# Antibody Fv variants against a putative DNA repair protein from Escherichia coli

The binder covered a surface of the Escherichia coli putative DNA repair protein where a helix bearing charged and nonpolar side chains lay beside the hydrophobic C-terminal tail. All structures and binding outcomes described here were predicted by computation, and none was measured.

Target sequence: MNRTEVHPREVIKRALYHNAAAVVLAHNHPSGEVTPSKADRLITERLVQALGLVDIRVPDHLIVGGSQVFSFAEHGLL

Starting Fv: VH: QVQLVQSGAEVKKPGASVKVSCKAFGYTFTDHNIHWVRQAPGQGLEWVGWINPLTGATNYAQKFQGRVTMTRDTSISTAYMELSRLRSDDTAVYYCARSTAGFPRFNIWGQGTMVTVSS VL: DIQMTQSPSSVSASVGDRVTIACRASESIDDWLNWYQQRPGKAPQLLIYAADLLESGVPSRFSGSGSGTDFTLTINSLQPEDFATYYCQQTFSSPDTFGGGTKLEIK

Predicted structure:
Amino acid sequence: MNRTEVHPREVIKRALYHNAAAVVLAHNHPSGEVTPSKADRLITERLVQALGLVDIRVPDHLIVGGSQVFSFAEHGLL
Amino acid sequence: QVQLVQSGAEVKKPGASVKVSCKAFGYTFTDHNIHWVRQAPGQGLEWVGWINPLTGATNYAQKFQGRVTMTRDTSISTAYMELSRLRSDDTAVYYCARSTAGFPRFNIWGQGTMVTVSS
Amino acid sequence: DIQMTQSPSSVSASVGDRVTIACRASESIDDWLNWYQQRPGKAPQLLIYAADLLESGVPSRFSGSGSGTDFTLTINSLQPEDFATYYCQQTFSSPDTFGGGTKLEIK
């Protein structure tokens, strides 16, 4: 199991606490494979929607695995 | 209602350039990438590239690199695709389409702009 | 570039039939596969994304399946409005590429 369930409410609380206008999401894949899973894509969509309701942008989501990085924005996923 | 409205049909001679516009309605323009896809008469769909309206970043299919320029004007929620050095095999309907976060997919399409290149 | 091959290129079927359309990728694209419907003279419209997820507002008679290189769009209980051309699209690797289309004709 390579991920913890992400709670949009907690992300929103932290962004609002810091008066953020934008949030960059990041997580790692211990396997070193950086291609987003279906679950990664689902939570990204969910978080973008939730943050958008409170006018907080998500300019990127980064997946890190060893020396590799996958950027959602660079692949047109945001 | 979310929609993309494109500029009208164009007739061009070989060697000219064309600039097609795509105006967004009903959503925050800078929240979604805009893709361009073309379809030659009686043929399938061919991806041209995308633009990020927030940053202006672009990604073009290698086939079009050096001939296509995608831009936007965020003040009027409008994306543009300019194709230069036109040739007859550029004759196609050019679509703009909005993609969504997480799953790259085109859930909203413009009505299409016919570009005809003939001598 | 990843090549997408659709089959059949055309199919005739009757209202109420079950129709299956295939799409094959030249290399694995995991589940990064979308299906679109295009009626004559109209822009394409999204049906299925991520191989098997139904877009909001699309009738439940449409479904998708597959992973890796082999994918299927299924239309259960064909309706007259389903007369169209269907395209698959991979979004795994740039450039995005589409299948050649499958024209569905209603008898």

Numbering is sequential along each chain and follows no antibody scheme. Binder residues are labelled heavy or light, and all others belong to the target.

In the starting model, CDR-H3 spanned the helix, from Lys38 to Val48, and the tail residues Leu77 and Leu78. The other heavy-chain loops reached the tail and Arg57, while light-chain aspartates met the basic pair Lys38 and Arg41. Each trial was made on the best design so far, termed the incumbent, and compared with it.

## CDR-H3 between the helix and the tail

In trial 1, the heavy G102A form of the binder was predicted to grip the target less tightly. Heavy Gly102 had formed a main-chain hydrogen bond with the backbone of Leu77, whereas the variant could not be placed reliably on the target. Such a close approach of backbones probably left little room for even a methyl group.

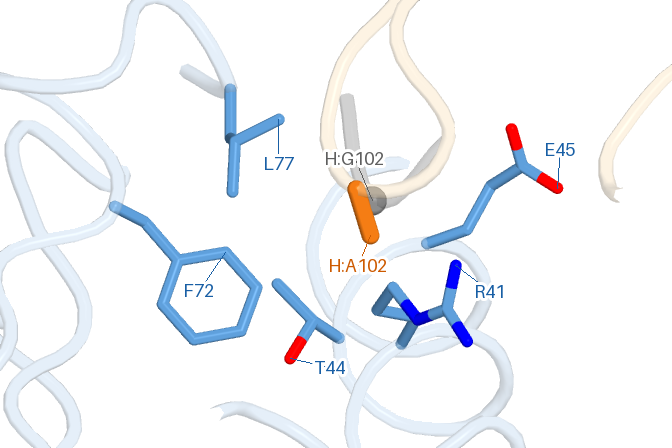
Heavy G102A near target Arg41, Thr44, Glu45, Phe72 and Leu77, with the old side chain gray, the new one orange and target residues blue, as in all close-ups. In every panel, a dashed line is a polar contact in that particular model; a bond that most other predictions lack is treated as absent in the text.

With heavy A101G in trial 2, the computed affinity for the target fell. The methyl group of heavy Ala101 had rested against Val48 and Leu78, and the glycine variant gave no dependable binding geometry. The edit may have both removed a small hydrophobic contact and loosened the loop.

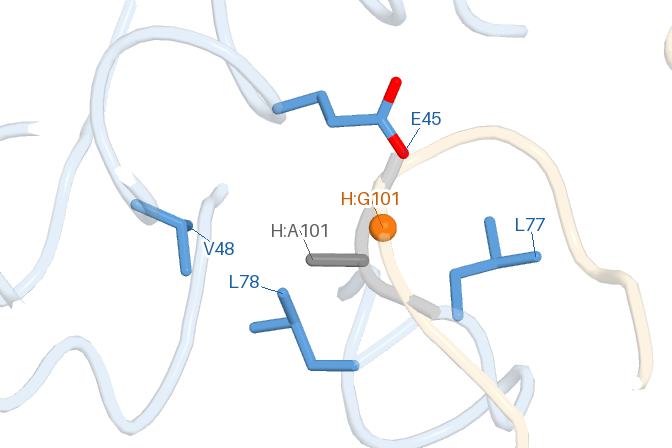
Heavy A101G with target Glu45, Val48, Leu77 and Leu78.

With heavy G102F in place in trial 3, predicted binding was weaker than for the incumbent. The modelled complex was too uncertain to show whether the hydrogen bond to Leu77 survived, but a phenyl ring plausibly crowded the space between helix and tail. The starting design remained the incumbent.

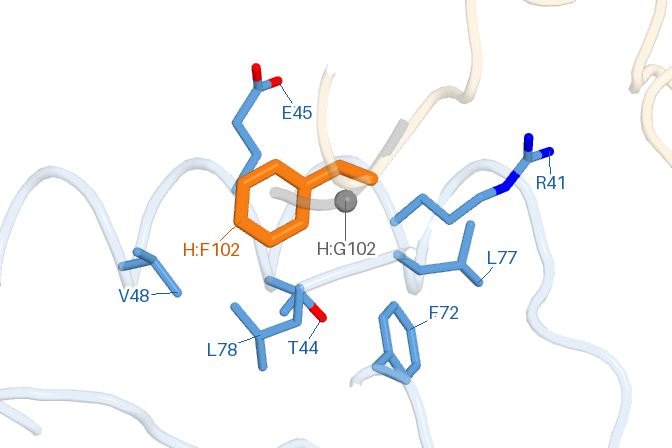
Heavy G102F among target Arg41, Glu45, Val48, Phe72 and Leu77.

## The flanking loops, CDR-L1 and CDR-H2

Trial 4 combined heavy N107T with light D30R, and the pair was predicted to make the Fv bind far better. Heavy position 107, in CDR-H3, made no persistent target contact as either residue. Light Asp30 in CDR-L1 had also lacked one, but light Arg30 formed a salt bridge with Glu33 and lay against Thr35. Replacing a short acid with a long cation near a target glutamate offered the likeliest explanation, although neither edit was tested alone. Both were carried forward.

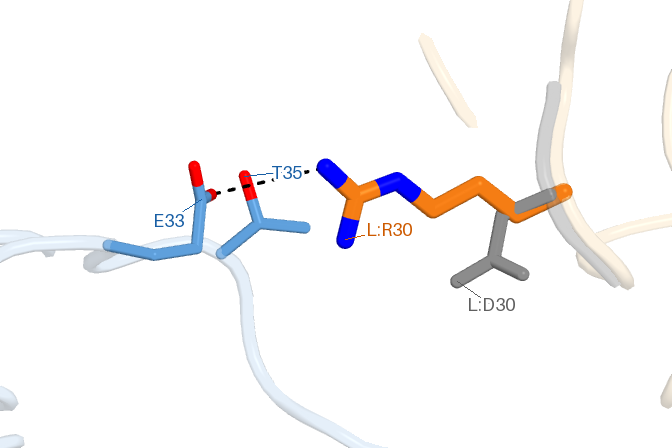
Light D30R with target Glu33 and Thr35.

For trial 5, our calculations indicated that heavy W50S strongly disfavored complex formation, and the edit was dropped. Heavy Trp50 in CDR-H2 had covered Gly76 of the tail, and no reliable complex emerged with serine. Glycine leaves its backbone accessible to a flat ring, and serine was presumably too small to replace that surface.

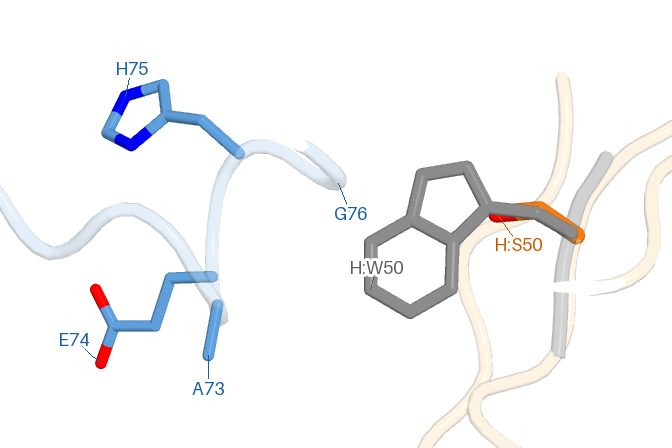
Heavy W50S, laid onto the earlier design's pose, with target Ala73, Glu74, His75 and Gly76.

In trial 6, heavy L54Y boosted predicted binding. Heavy Leu54 in CDR-H2 had only grazed Arg57, whereas the tyrosine packed against it. An aromatic ring suits the flat, positively charged end of an arginine, which may explain the gain. Although heavy Ala101 lost its contact with Leu78, this variant became the incumbent.

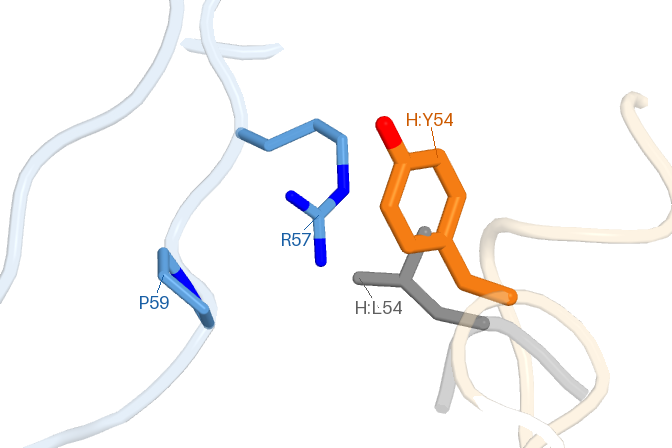
Heavy L54Y with target Arg57 and Pro59.

## The basic patch and the adjoining helix face

The light D31W form in trial 7 was predicted to hold the target far less tightly. Light Asp31 in CDR-L1 had formed salt bridges with Lys38 and Arg41, and the variant had no well-defined position on the target. A bulky, neutral indole could not supply that charge pairing, which probably accounted for much of the loss.

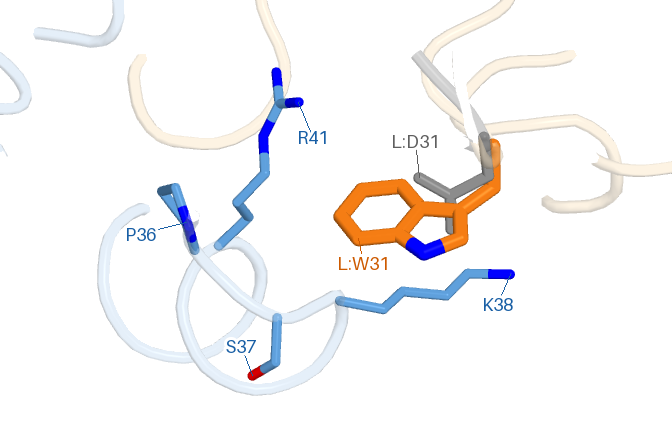
Light D31W with target Pro36, Ser37, Lys38 and Arg41.

With heavy N52D and light D31E in trial 8, the modelled affinity fell. Heavy Asn52 in CDR-H2 had brushed Leu78, while the aspartate made no lasting contact. Light Glu31 kept the salt bridge to Arg41 but merely packed against Lys38. Elsewhere, heavy Ala101 regained Leu78, and the backbone of heavy Gly102 gained a hydrogen bond to Arg41. The longer acid may have fitted the basic pair less well, or the new heavy-chain charge may have been unfavorable near the target's C-terminus. The trial could not separate these effects.

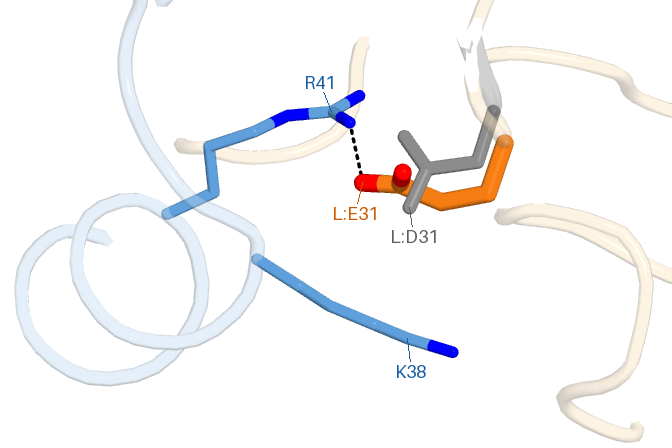
Light D31E with target Lys38 and Arg41.

With heavy G102D in place in trial 9, computed binding was far weaker than for the incumbent. No trustworthy arrangement replaced the one in which glycine bonded to Leu77. Crowding was again a likely cause, perhaps compounded by placing a carboxylate near Glu45.

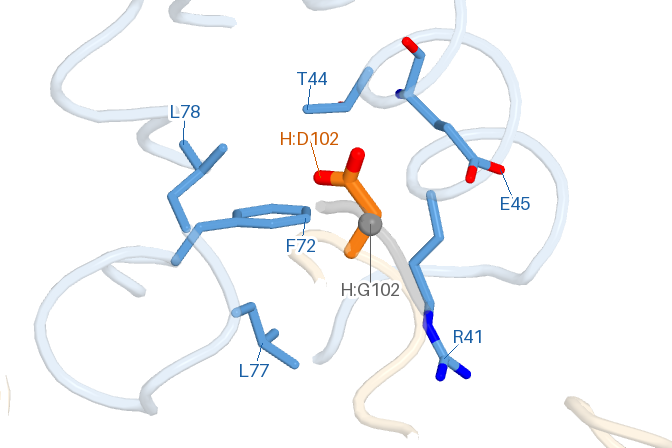
Heavy G102D among target Arg41, Thr44, Glu45, Phe72 and Leu77.

In trial 10, heavy F103Y was predicted to make the Fv bind worse. Heavy Phe103 in CDR-H3 had lain against Lys38, Arg41 and Leu42. Tyrosine retained those contacts and added a hydrogen bond to the backbone of Lys38, so the contacts did not explain the decline. One possibility was that stripping water from the hydroxyl cost more than the new bond returned.

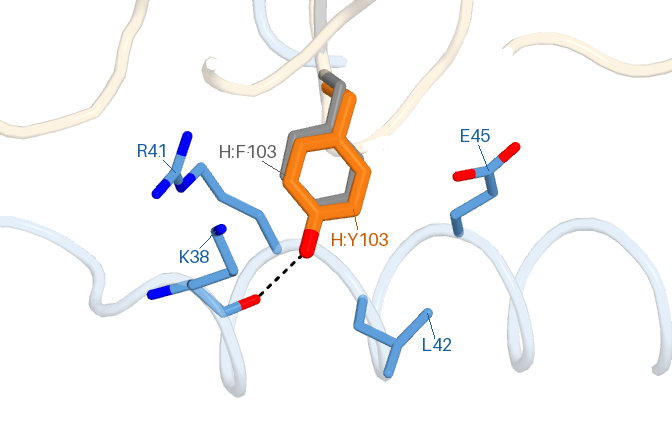
Heavy F103Y with target Lys38, Arg41, Leu42 and Glu45.

## Contacts around the tail and the charged side chains

Our calculations for trial 11 indicated that heavy G102R with light R30L strongly disfavored complex formation. In the incumbent, heavy Gly102 bonded to Leu77 and light Arg30 engaged Glu33 and Thr35, but the variant's contacts could not be assigned with confidence. Leucine could not form the salt bridge, and arginine probably crowded CDR-H3, so either edit or both could have been responsible.

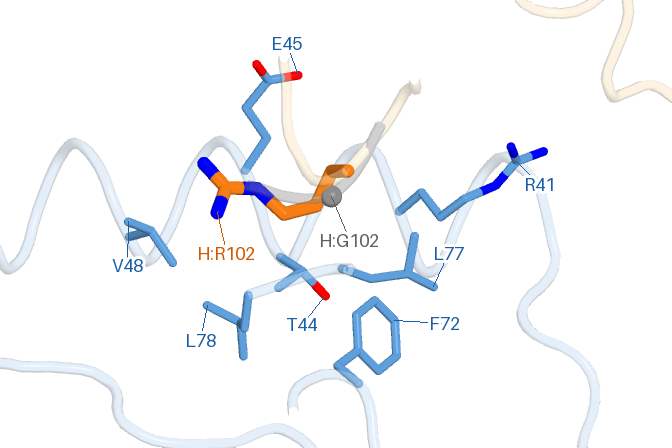
Heavy G102R among target Arg41, Glu45, Val48, Phe72 and Leu77.

In trial 12, heavy W50I sharply reduced predicted binding. Where tryptophan had pressed against Gly76, isoleucine made only glancing contact. Together with the serine result, this suggested that the position needed the reach and flat face of the indole, and that hydrophobicity alone was insufficient.

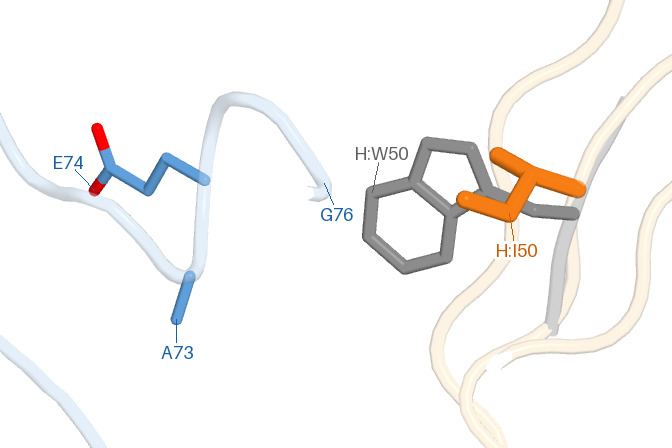
Heavy W50I with target Ala73, Glu74 and Gly76.

The light D31K form in trial 13 was expected to grip the target far less tightly. The edit removed the acid that had paired with Lys38 and Arg41, and the resulting complex was poorly defined. Lysine probably added electrostatic repulsion to the loss of those salt bridges.

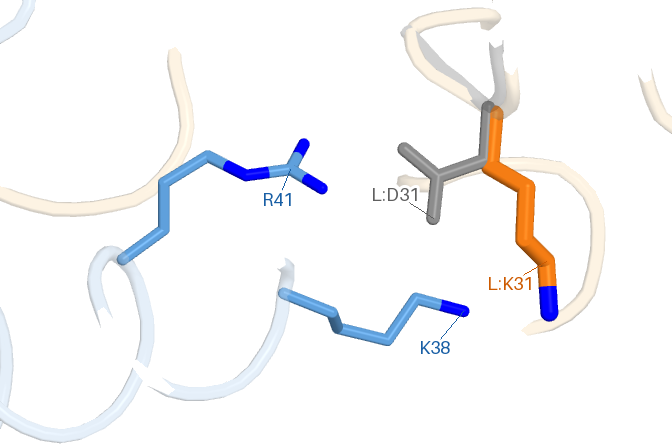
Light D31K, laid onto the earlier design's pose, with target Lys38 and Arg41.

With heavy A101S in trial 14, the predicted affinity stayed about where it was. Serine sat against Val48 just as alanine had. Given the earlier decline with glycine, a small side chain seemed useful here, and an added hydroxyl appeared to be tolerated. The incumbent kept its alanine.

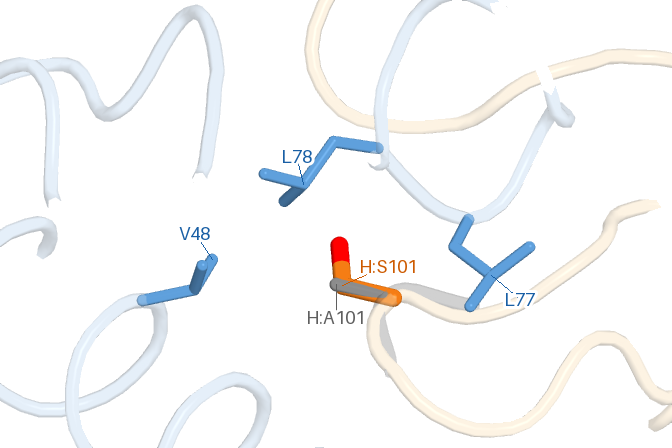
Heavy A101S with target Val48, Leu77 and Leu78.

With heavy R105S and light D31R in place in trial 15, modelled binding was far weaker than for the incumbent. Heavy Arg105 in CDR-H3 had formed a salt bridge with Glu45, and light Asp31 had paired with Lys38 and Arg41 on the same helix. The variant could not be positioned reliably. Charge matching presumably suffered at both sites, but the contribution of heavy Arg105 was never isolated.

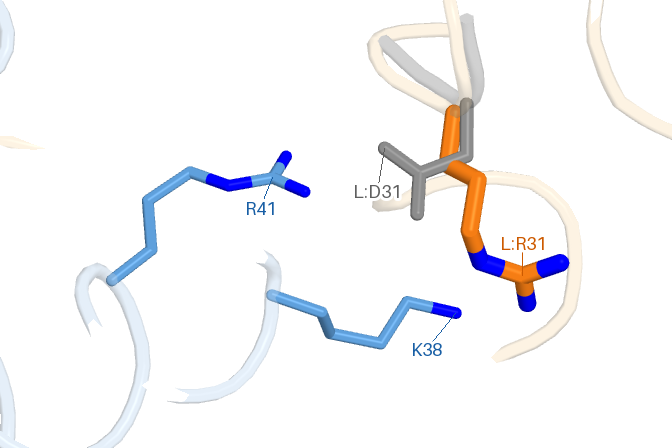
Light D31R, laid onto the earlier design's pose, with target Lys38 and Arg41.

Trial 16 paired heavy W50Y with heavy G102L, which together were predicted to make the Fv bind far worse. The original residues had held adjacent parts of the tail, Gly76 and Leu77, and the variant's binding geometry was uncertain. Because every other replacement of heavy Gly102 had also fared poorly, the result did not establish whether tyrosine could stand in for heavy Trp50.

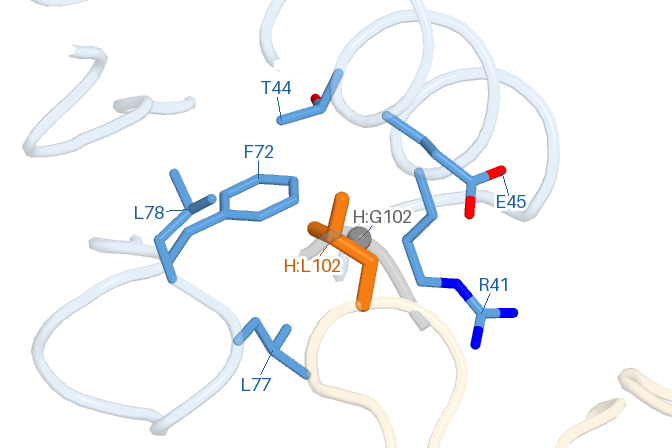
Heavy G102L among target Arg41, Thr44, Glu45, Phe72 and Leu77.

For trial 17, our calculations indicated that heavy P104I favored complex formation. Heavy Pro104 in CDR-H3 had contacted Leu77, whereas isoleucine reached both Gly76 and Leu77. Heavy Asn33 in CDR-H1 gained a hydrogen bond to the backbone of Gly76, and Lys38 now packed against light Asp31 instead of heavy Phe103. The branched side chain probably covered the tail more fully, and removing the proline constraint may have let the loop adjust. The edit was kept.

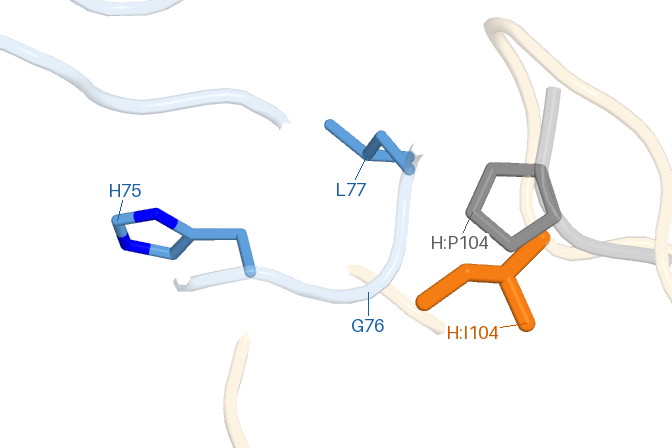
Heavy P104I with target His75, Gly76 and Leu77.

## The interface as a whole

The trial 17 variant was the best overall and was predicted to bind far better than the start, with a confidently modelled interface. It carried heavy L54Y, P104I and N107T together with light D30R. In this model, heavy Tyr54 also formed a hydrogen bond with Arg57.

Final Fv: VH: QVQLVQSGAEVKKPGASVKVSCKAFGYTFTDHNIHWVRQAPGQGLEWVGWINPYTGATNYAQKFQGRVTMTRDTSISTAYMELSRLRSDDTAVYYCARSTAGFIRFTIWGQGTMVTVSS VL: DIQMTQSPSSVSASVGDRVTIACRASESIRDWLNWYQQRPGKAPQLLIYAADLLESGVPSRFSGSGSGTDFTLTINSLQPEDFATYYCQQTFSSPDTFGGGTKLEIK

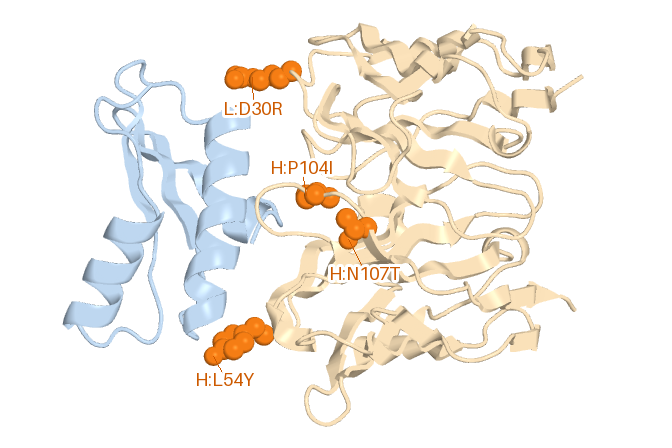
The final complex, with the target pale blue, the binder pale orange and side chains that differ from the start as orange spheres.

At the target's tail, the predictions favored a close fit: glycine at heavy 102 for backbone bonding to Leu77, tryptophan at heavy 50 over Gly76, and isoleucine at heavy 104 against both. Along the helix, they favored alanine or serine at heavy 101 and phenylalanine over tyrosine at heavy 103. Beside Arg57, tyrosine was preferred to leucine at heavy 54.

The predictions also favored complementary charges, with aspartate at light 31 facing Lys38 and Arg41 and, on the evidence of paired edits, arginines at light 30 and heavy 105 facing Glu33 and Glu45, respectively. Heavy Asn33 and light Trp32, Ala50 and Asp52 also contacted the target but were never varied. The changes to avoid, as modelled, were adding a side chain at heavy 102, removing the one at heavy 101, placing a smaller nonaromatic residue at heavy 50, and putting a bulky neutral or positive residue at light 31.